# A nanobody against a class I SAM-dependent methyltransferase

The target is a class I SAM-dependent methyltransferase: MSPTFTVPVRRDRPRGSRSCHGHCKPLYSRPARGPSDEETKVSDRLGRPDRVRHPIFARFYQRVSAGLEVAGAAEHRARLLRDLTGRVVEVGAGNGLNFAHYPDTVTEVVAVEPEPYLRARATEATTRARARVTIRVVDGTATSLPLPDASVDAAVASLVLCSVPDQPAALAELRRVLRPGGELRFYEHVLATDARLARTQRRLDPIWTHMAGGCHVTRDTAAAIEHAGFTITECDRFPFEPGALAKLAAPHILGRATAPG

The starting nanobody, numbered sequentially along its chain: QVQLQESGGGLVQAGGSLRLTCALSERISSNGELGWFRQPPGKEREFVASLLLNGGSTHYTDSVKGRFTISRDNAENTLYLQMNSLKTEDTAVYYCAASKGIAFDRAEYYDYWGQGTQVTVSS

In silico complex, binder last:
């Protein structure tokens, strides 16, 4: 029995074939420059968000993440990154725990992390990468990646899609930077398929989100990935709860999806 | 609105050295990338070297590795290309380029360009 259903693959025309006639293009699919007034007003508001909680959460994350690695997250990262090739963007690099797991077939990783404390830790962690893998740690958000359209072969989202304020916008941005047919690798906290746990997750999500740096345990990220136009080719659902308090966050997905193409 | 101005081009004998300078009119984003491209006579523009502002990583086309060095002076907002052991094949118009984001070795990803400076290597 072949599970390879002919899911309708929406393949966009190759981006390269239409973009080559004037190679000095300054602006790709970034927001148009014309309406600068709206961007100016938005930047005033966005430039003032209180980030005090990020430094406290970042130090807490640094401490907790080491324990999670020993409990099994390191093996999950190895599986997530296995067989990757080419140019990669990692969204939400955190303190750089993925860097040691990129295979030699990856030539370059752009690792995006908005939080300055974690970004510094990630910069230190670049020395753990294999010698052939160049890692560039940069500032940015999941909804505004500092990358041109169709410029990467793969994207990695590890424990970030559960936390971004606007998950559809983040997925659209990942789709933008991926070449047609490029691959998304994802490892995320999700809503349980068991009805009792899902109900508990929904009830406690506001408290959990407040305490866990914005992480939502109630998201159906696999469905969101498909709604954004990706085709999921592998999705493993499993519990991972190294401590009793982590039961709300125990449901995870780990998988692969292909951008349209 | 970043303006770029190259200088330091000229005529030099093979085996010699030359240092190109690119003055930028203002700072670009810390996630930006600065690059040198060249257009040999009768050929298309080709990548030479780039420097990512965040972290300072550099990349070179194979034909210049070990001979050319890209660097910058952040205080003076200036990009340099030190060209040593020059060959007649290095004869080209050299262009400075800048991007607000990561641009790699692709000219179409660079937002701002200089007018170019001629480098001629005689044998």

All structures and binding changes here are computed, and none has been checked by measurement.

## CDR2 and CDR3 at the target's strand and loop

The first variant, N54R, replaces a CDR2 asparagine that rests against target Val138. Relative to the starting design, N54R is predicted to bind worse. No reliable pose emerges, so contacts cannot explain why; a long, charged side chain may simply fit poorly here.

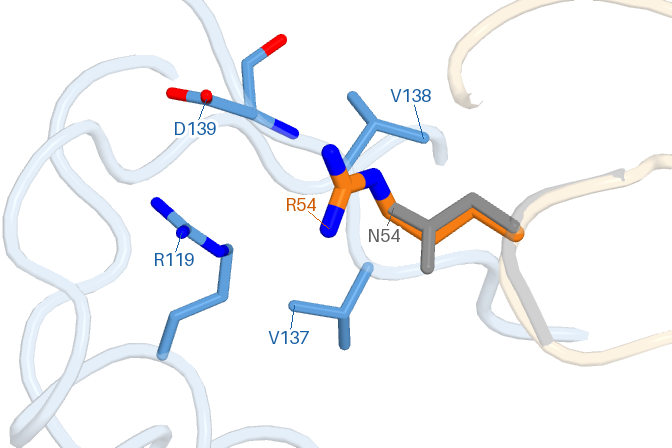
N54R laid onto the earlier pose near target Arg119 and Val137 to Asp139, with the old side chain gray, the new one orange and target residues blue. Dashes in these pictures mark polar contacts in a single prediction; the discussion ignores those that don't recur across predictions.

G101L adds a side chain in CDR3, where Gly101 only grazes target Pro146. Once it is introduced, the predicted interaction strengthens greatly. The pose shifts, and Leu101 lies against target Pro146, Leu147 and Pro148, probably burying a nonpolar loop surface that glycine leaves uncovered. This variant becomes the incumbent, the best design so far.

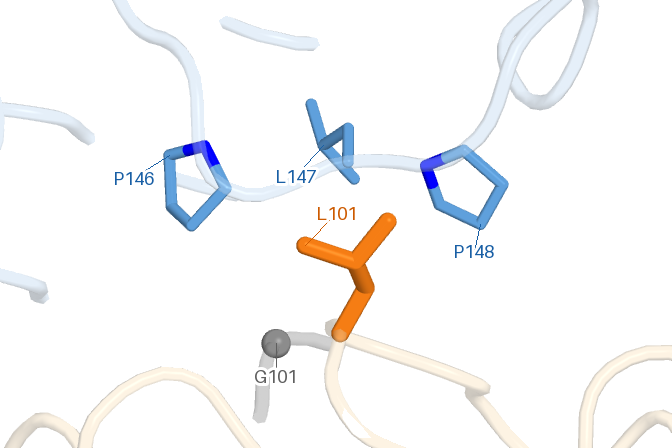
G101L beside target Pro146, Leu147 and Pro148.

L52I alters a CDR2 leucine that leans on target Arg136. Compared with the incumbent, this variant shows a predicted loss of affinity. Ile52 touches both Arg136 and Val138, but the pose shifts and binder Asp105 loses a salt bridge to target Arg87. Branching closer to the backbone may disturb the fit, so Leu52 stays.

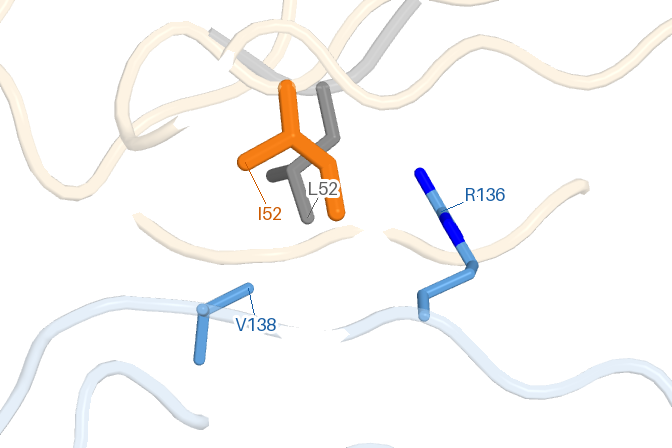
L52I beside target Arg136 and Val138.

L101V shortens the side chain covering target Pro146 to Pro148. Against the incumbent, the prediction is weaker binding. Val101 reaches the same residues but plausibly covers them less fully. Elsewhere, binder His59 gains a hydrogen bond to target Arg136 while Leu52 loses contact with it.

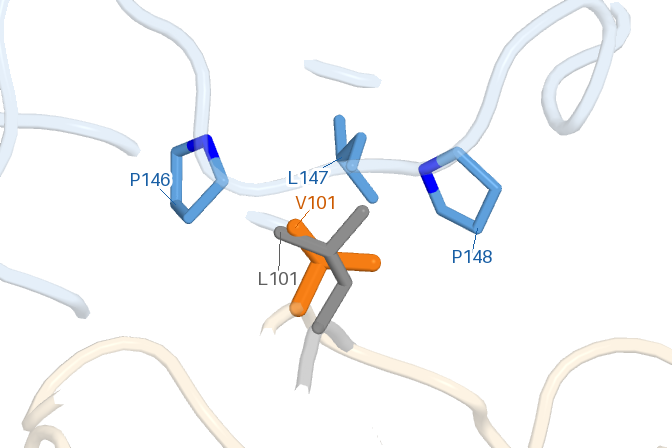
L101V beside target Pro146, Leu147 and Pro148.

L101F puts an aromatic ring in place of the leucine on that same loop. Under this substitution, the modelled interface becomes neither appreciably stronger nor weaker. Phe101 keeps the loop contacts in a shifted pose, and binder Asp105 switches its salt bridge from target Arg87 to Arg136. The position seems to need about a leucine's bulk, with no clear reward for more. Leu101 is retained.

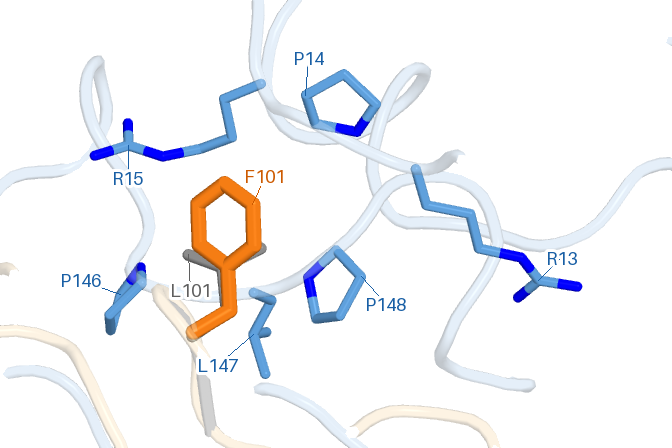
L101F, with the old binder laid onto the new pose, near target Pro146 to Pro148 and Arg13 to Arg15.

S57Y enlarges a CDR2 serine that just brushes target Arg136. Relative to the incumbent, it is predicted to bind far better. Tyr57 packs against Arg136 and Val137 and hydrogen-bonds to the Val137 backbone, so the likely benefit is a broad ring combined with a polar anchor. As the pose shifts, binder Ile102 reaches target Val138, while Asp105 and Arg106 lose their salt bridge and packing, respectively, with target Arg87. The new incumbent carries G101L+S57Y.

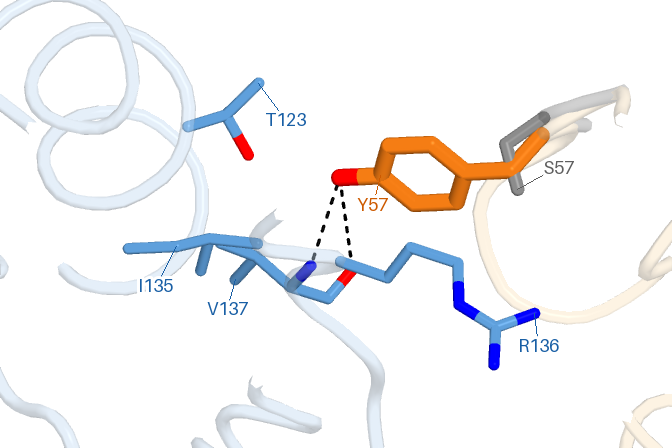
S57Y, with the old binder laid onto the new pose, near target Ile135, Arg136 and Val137.

## The body of CDR3

Y110N replaces a tyrosine that has no consistent contact with the target. Once it is introduced, the predicted interaction persists about as before. Asn110 makes no lasting contact either, which may explain the tolerance, although the pose shifts and binder Glu33 loses its salt bridge to target Arg136. The incumbent stands.

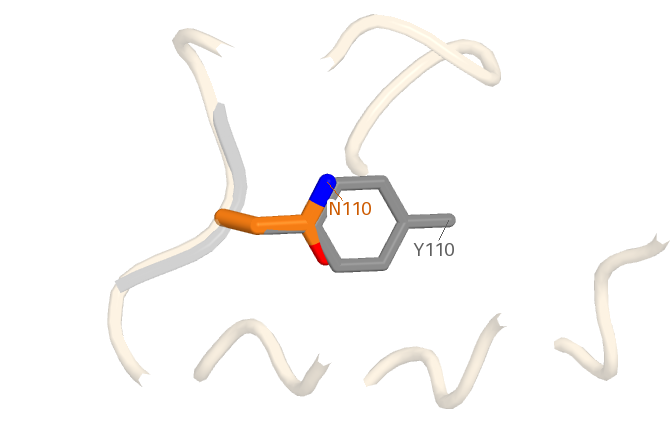
Y110N, with the old binder laid onto the new pose and no target residue near enough to draw.

I102E changes an isoleucine that nestles among target Val110, Val138, Pro146 and Leu147 and shares a backbone hydrogen bond with Pro146. Compared with the incumbent, this variant shows a large predicted loss of affinity. The model cannot place it with confidence. A likely reason is that a carboxylate must shed water to enter this hydrophobic patch and gets little in return.

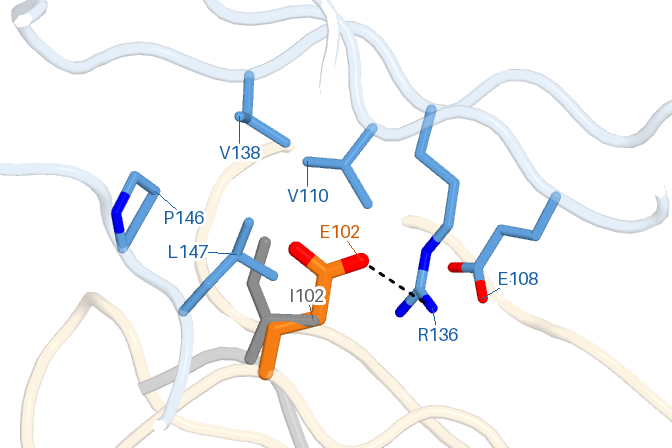
I102E among target Val110, Val138, Pro146 and Leu147.

F104M swaps out a ring that touches target Arg87, Glu108, Val110, Arg136 and Leu147. Against the incumbent, the computed binding is weaker. The pose shifts, and Met104 keeps only Glu108 and Arg136. Hydrophobicity alone seems insufficient: a flexible chain does not span the site as the flat ring does.

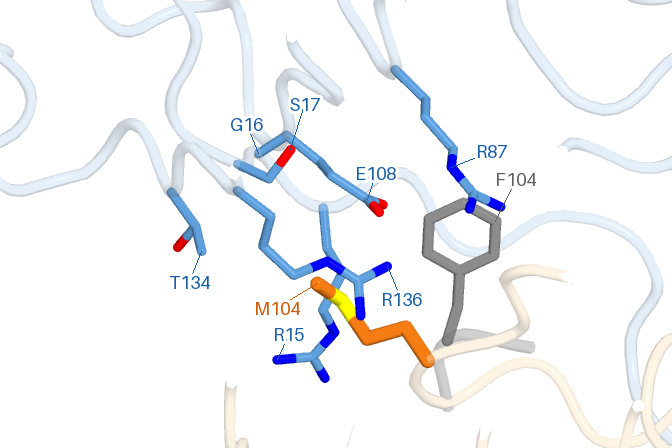
F104M near target Arg87, Glu108 and Arg136.

## CDR2 along the target strand

G55R replaces a glycine that makes only glancing contact with target Val137. Under this substitution, the modelled interface becomes much weaker. In a shifted pose, Arg55 packs on target Arg119 and Val138 and hydrogen-bonds to Thr123 and the Val137 backbone. However, it also brings its positive charge close to that of Arg119. Repulsion, perhaps with the loss of glycine's backbone freedom, may outweigh the added contacts.

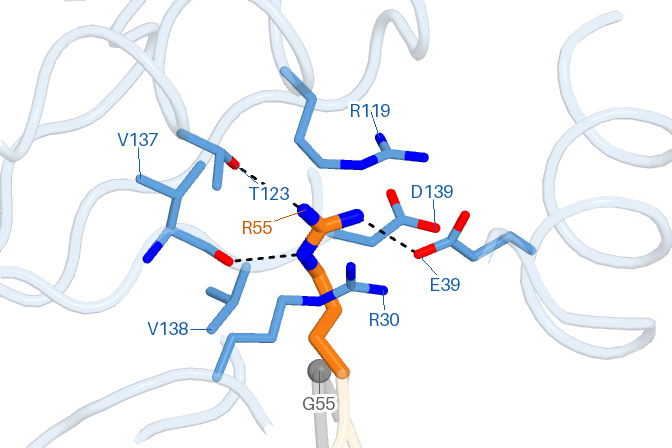
G55R, with the old binder laid onto the new pose, near target Arg119, Thr123, Val137 and Val138.

Y57N removes the ring that lies on target Arg136 and Val137 and bonds to the latter's backbone. Relative to the incumbent, it is expected to bind worse. The pose shifts, and Asn57 touches only Arg136. Like the original serine, asparagine is polar but apparently too short to do the tyrosine's job.

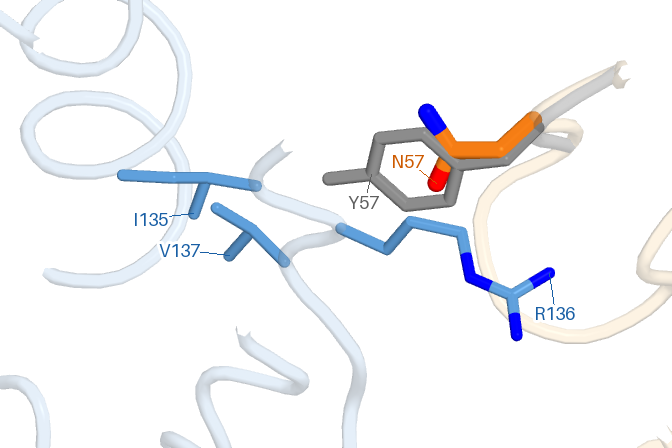
Y57N, with the old binder laid onto the new pose, near target Ile135, Arg136 and Val137.

## CDR3 beside Arg87 and the Pro148 loop

F104Y adds a hydroxyl to the ring lying between the target's charged Arg87, Glu108 and Arg136 and its nonpolar Val110 and Leu147. Once it is introduced, the predicted interaction weakens. Tyr104 keeps all those neighbors, so its contacts offer no clear explanation. The hydroxyl may be awkward to accommodate, since the pose shifts and binder Ile102 leaves target Val138.

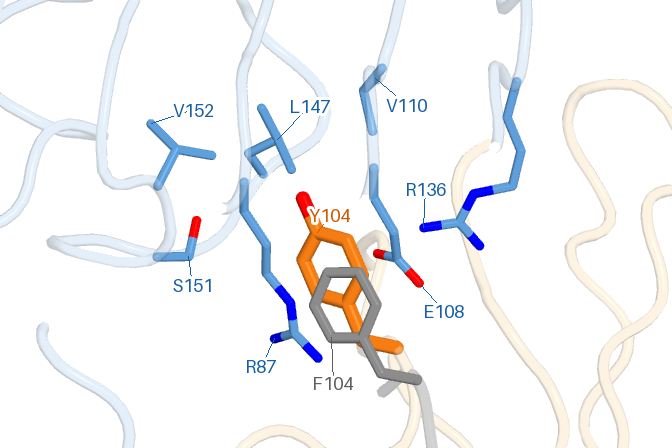
F104Y among target Arg87, Glu108, Val110, Arg136 and Leu147.

F104E puts a negative charge in place of the ring at that same mixed site. Compared with the incumbent, this variant shows a predicted loss of affinity. With the pose shifted, Glu104 forms salt bridges to target Arg87 and Arg136, but it sits near the like-charged Glu108 and gives up Val110 and Leu147. The ion pairs apparently cannot replace the ring's packing.

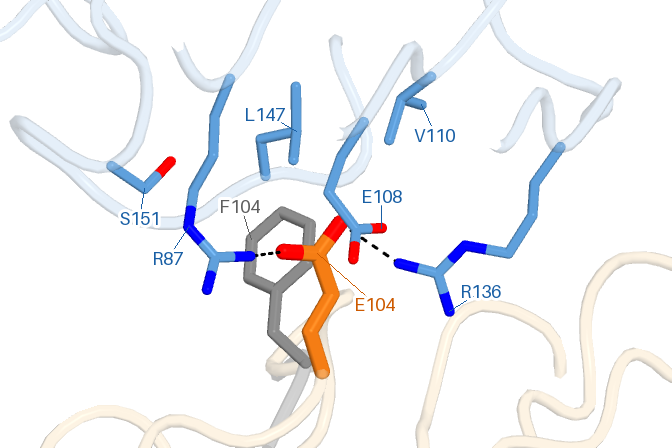
F104E among target Arg87, Glu108, Val110, Arg136 and Leu147.

Y109K replaces a tyrosine resting on target Pro148 and Ser151. Against the incumbent, the prediction is weaker binding. Lys109 touches both and adds a hydrogen bond to the backbone of target Asp149, but the binder adopts a different pose, which makes the cause hard to isolate. A slender chain may cover proline less well than a ring.

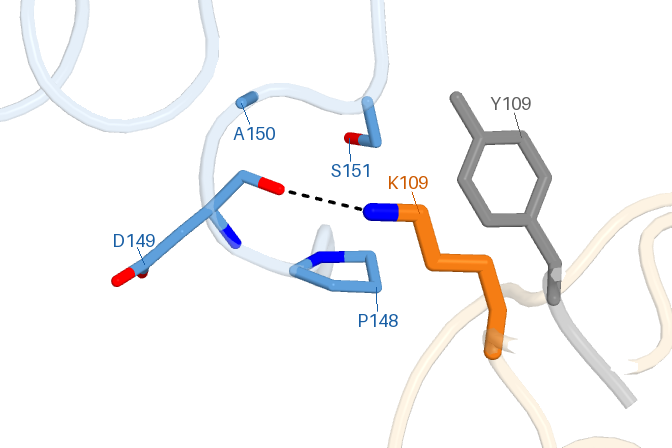
Y109K beside target Pro148 to Ser151.

Y109D exchanges that same ring on target Pro148 and Ser151 for a short acid. Under this substitution, the modelled interface becomes weaker. Asp109 keeps only Pro148 in a shifted pose, and the return of binder Asp105 and Arg106 to target Arg87 does not compensate. Since both charges fare worse, the ring itself probably matters.

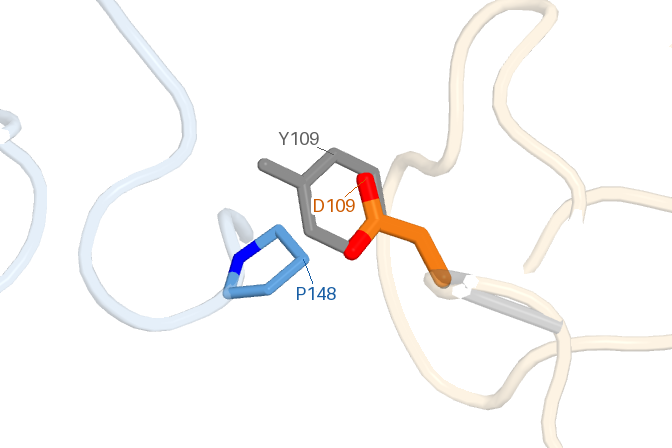
Y109D, with the old binder laid onto the new pose, beside target Pro148.

## What the target wants

The best design overall is G101L+S57Y, predicted to bind far better than the start, with a confidently modelled interface: QVQLQESGGGLVQAGGSLRLTCALSERISSNGELGWFRQPPGKEREFVASLLLNGGYTHYTDSVKGRFTISRDNAENTLYLQMNSLKTEDTAVYYCAASKLIAFDRAEYYDYWGQGTQVTVSS

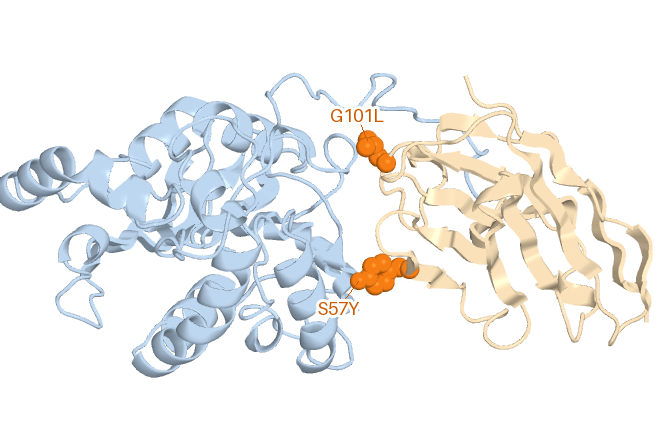
The final complex, with the target pale blue, the binder pale orange and the side chains changed by G101L+S57Y as orange spheres.

The predictions favor a nonpolar CDR3 core. Binder position 101 needs leucine or phenylalanine over target Pro146 to Pro148, and Ile102 suits the patch around Val110 and Leu147. Position 104 prefers phenylalanine to every alternative tried, and position 109 prefers tyrosine against Pro148, whereas position 110 tolerates asparagine.

In CDR2, they favor Tyr57 along target Arg136 and Val137, supported by Leu52, Asn54 and Gly55. Binder Asn31 on target Pro146, Glu33 on Arg136, and framework Arg45 and Trp113 on Phe5 also appear in the interface, though none is varied here.

The predictions argue against charge at binder positions 102, 104 and 109, arginine at 54 or 55, and smaller side chains at 57 or 101. Extra salt bridges and hydrogen bonds do not reliably help; both predicted gains come from giving a tiny residue at the edge of contact a side chain that covers nearby target surface.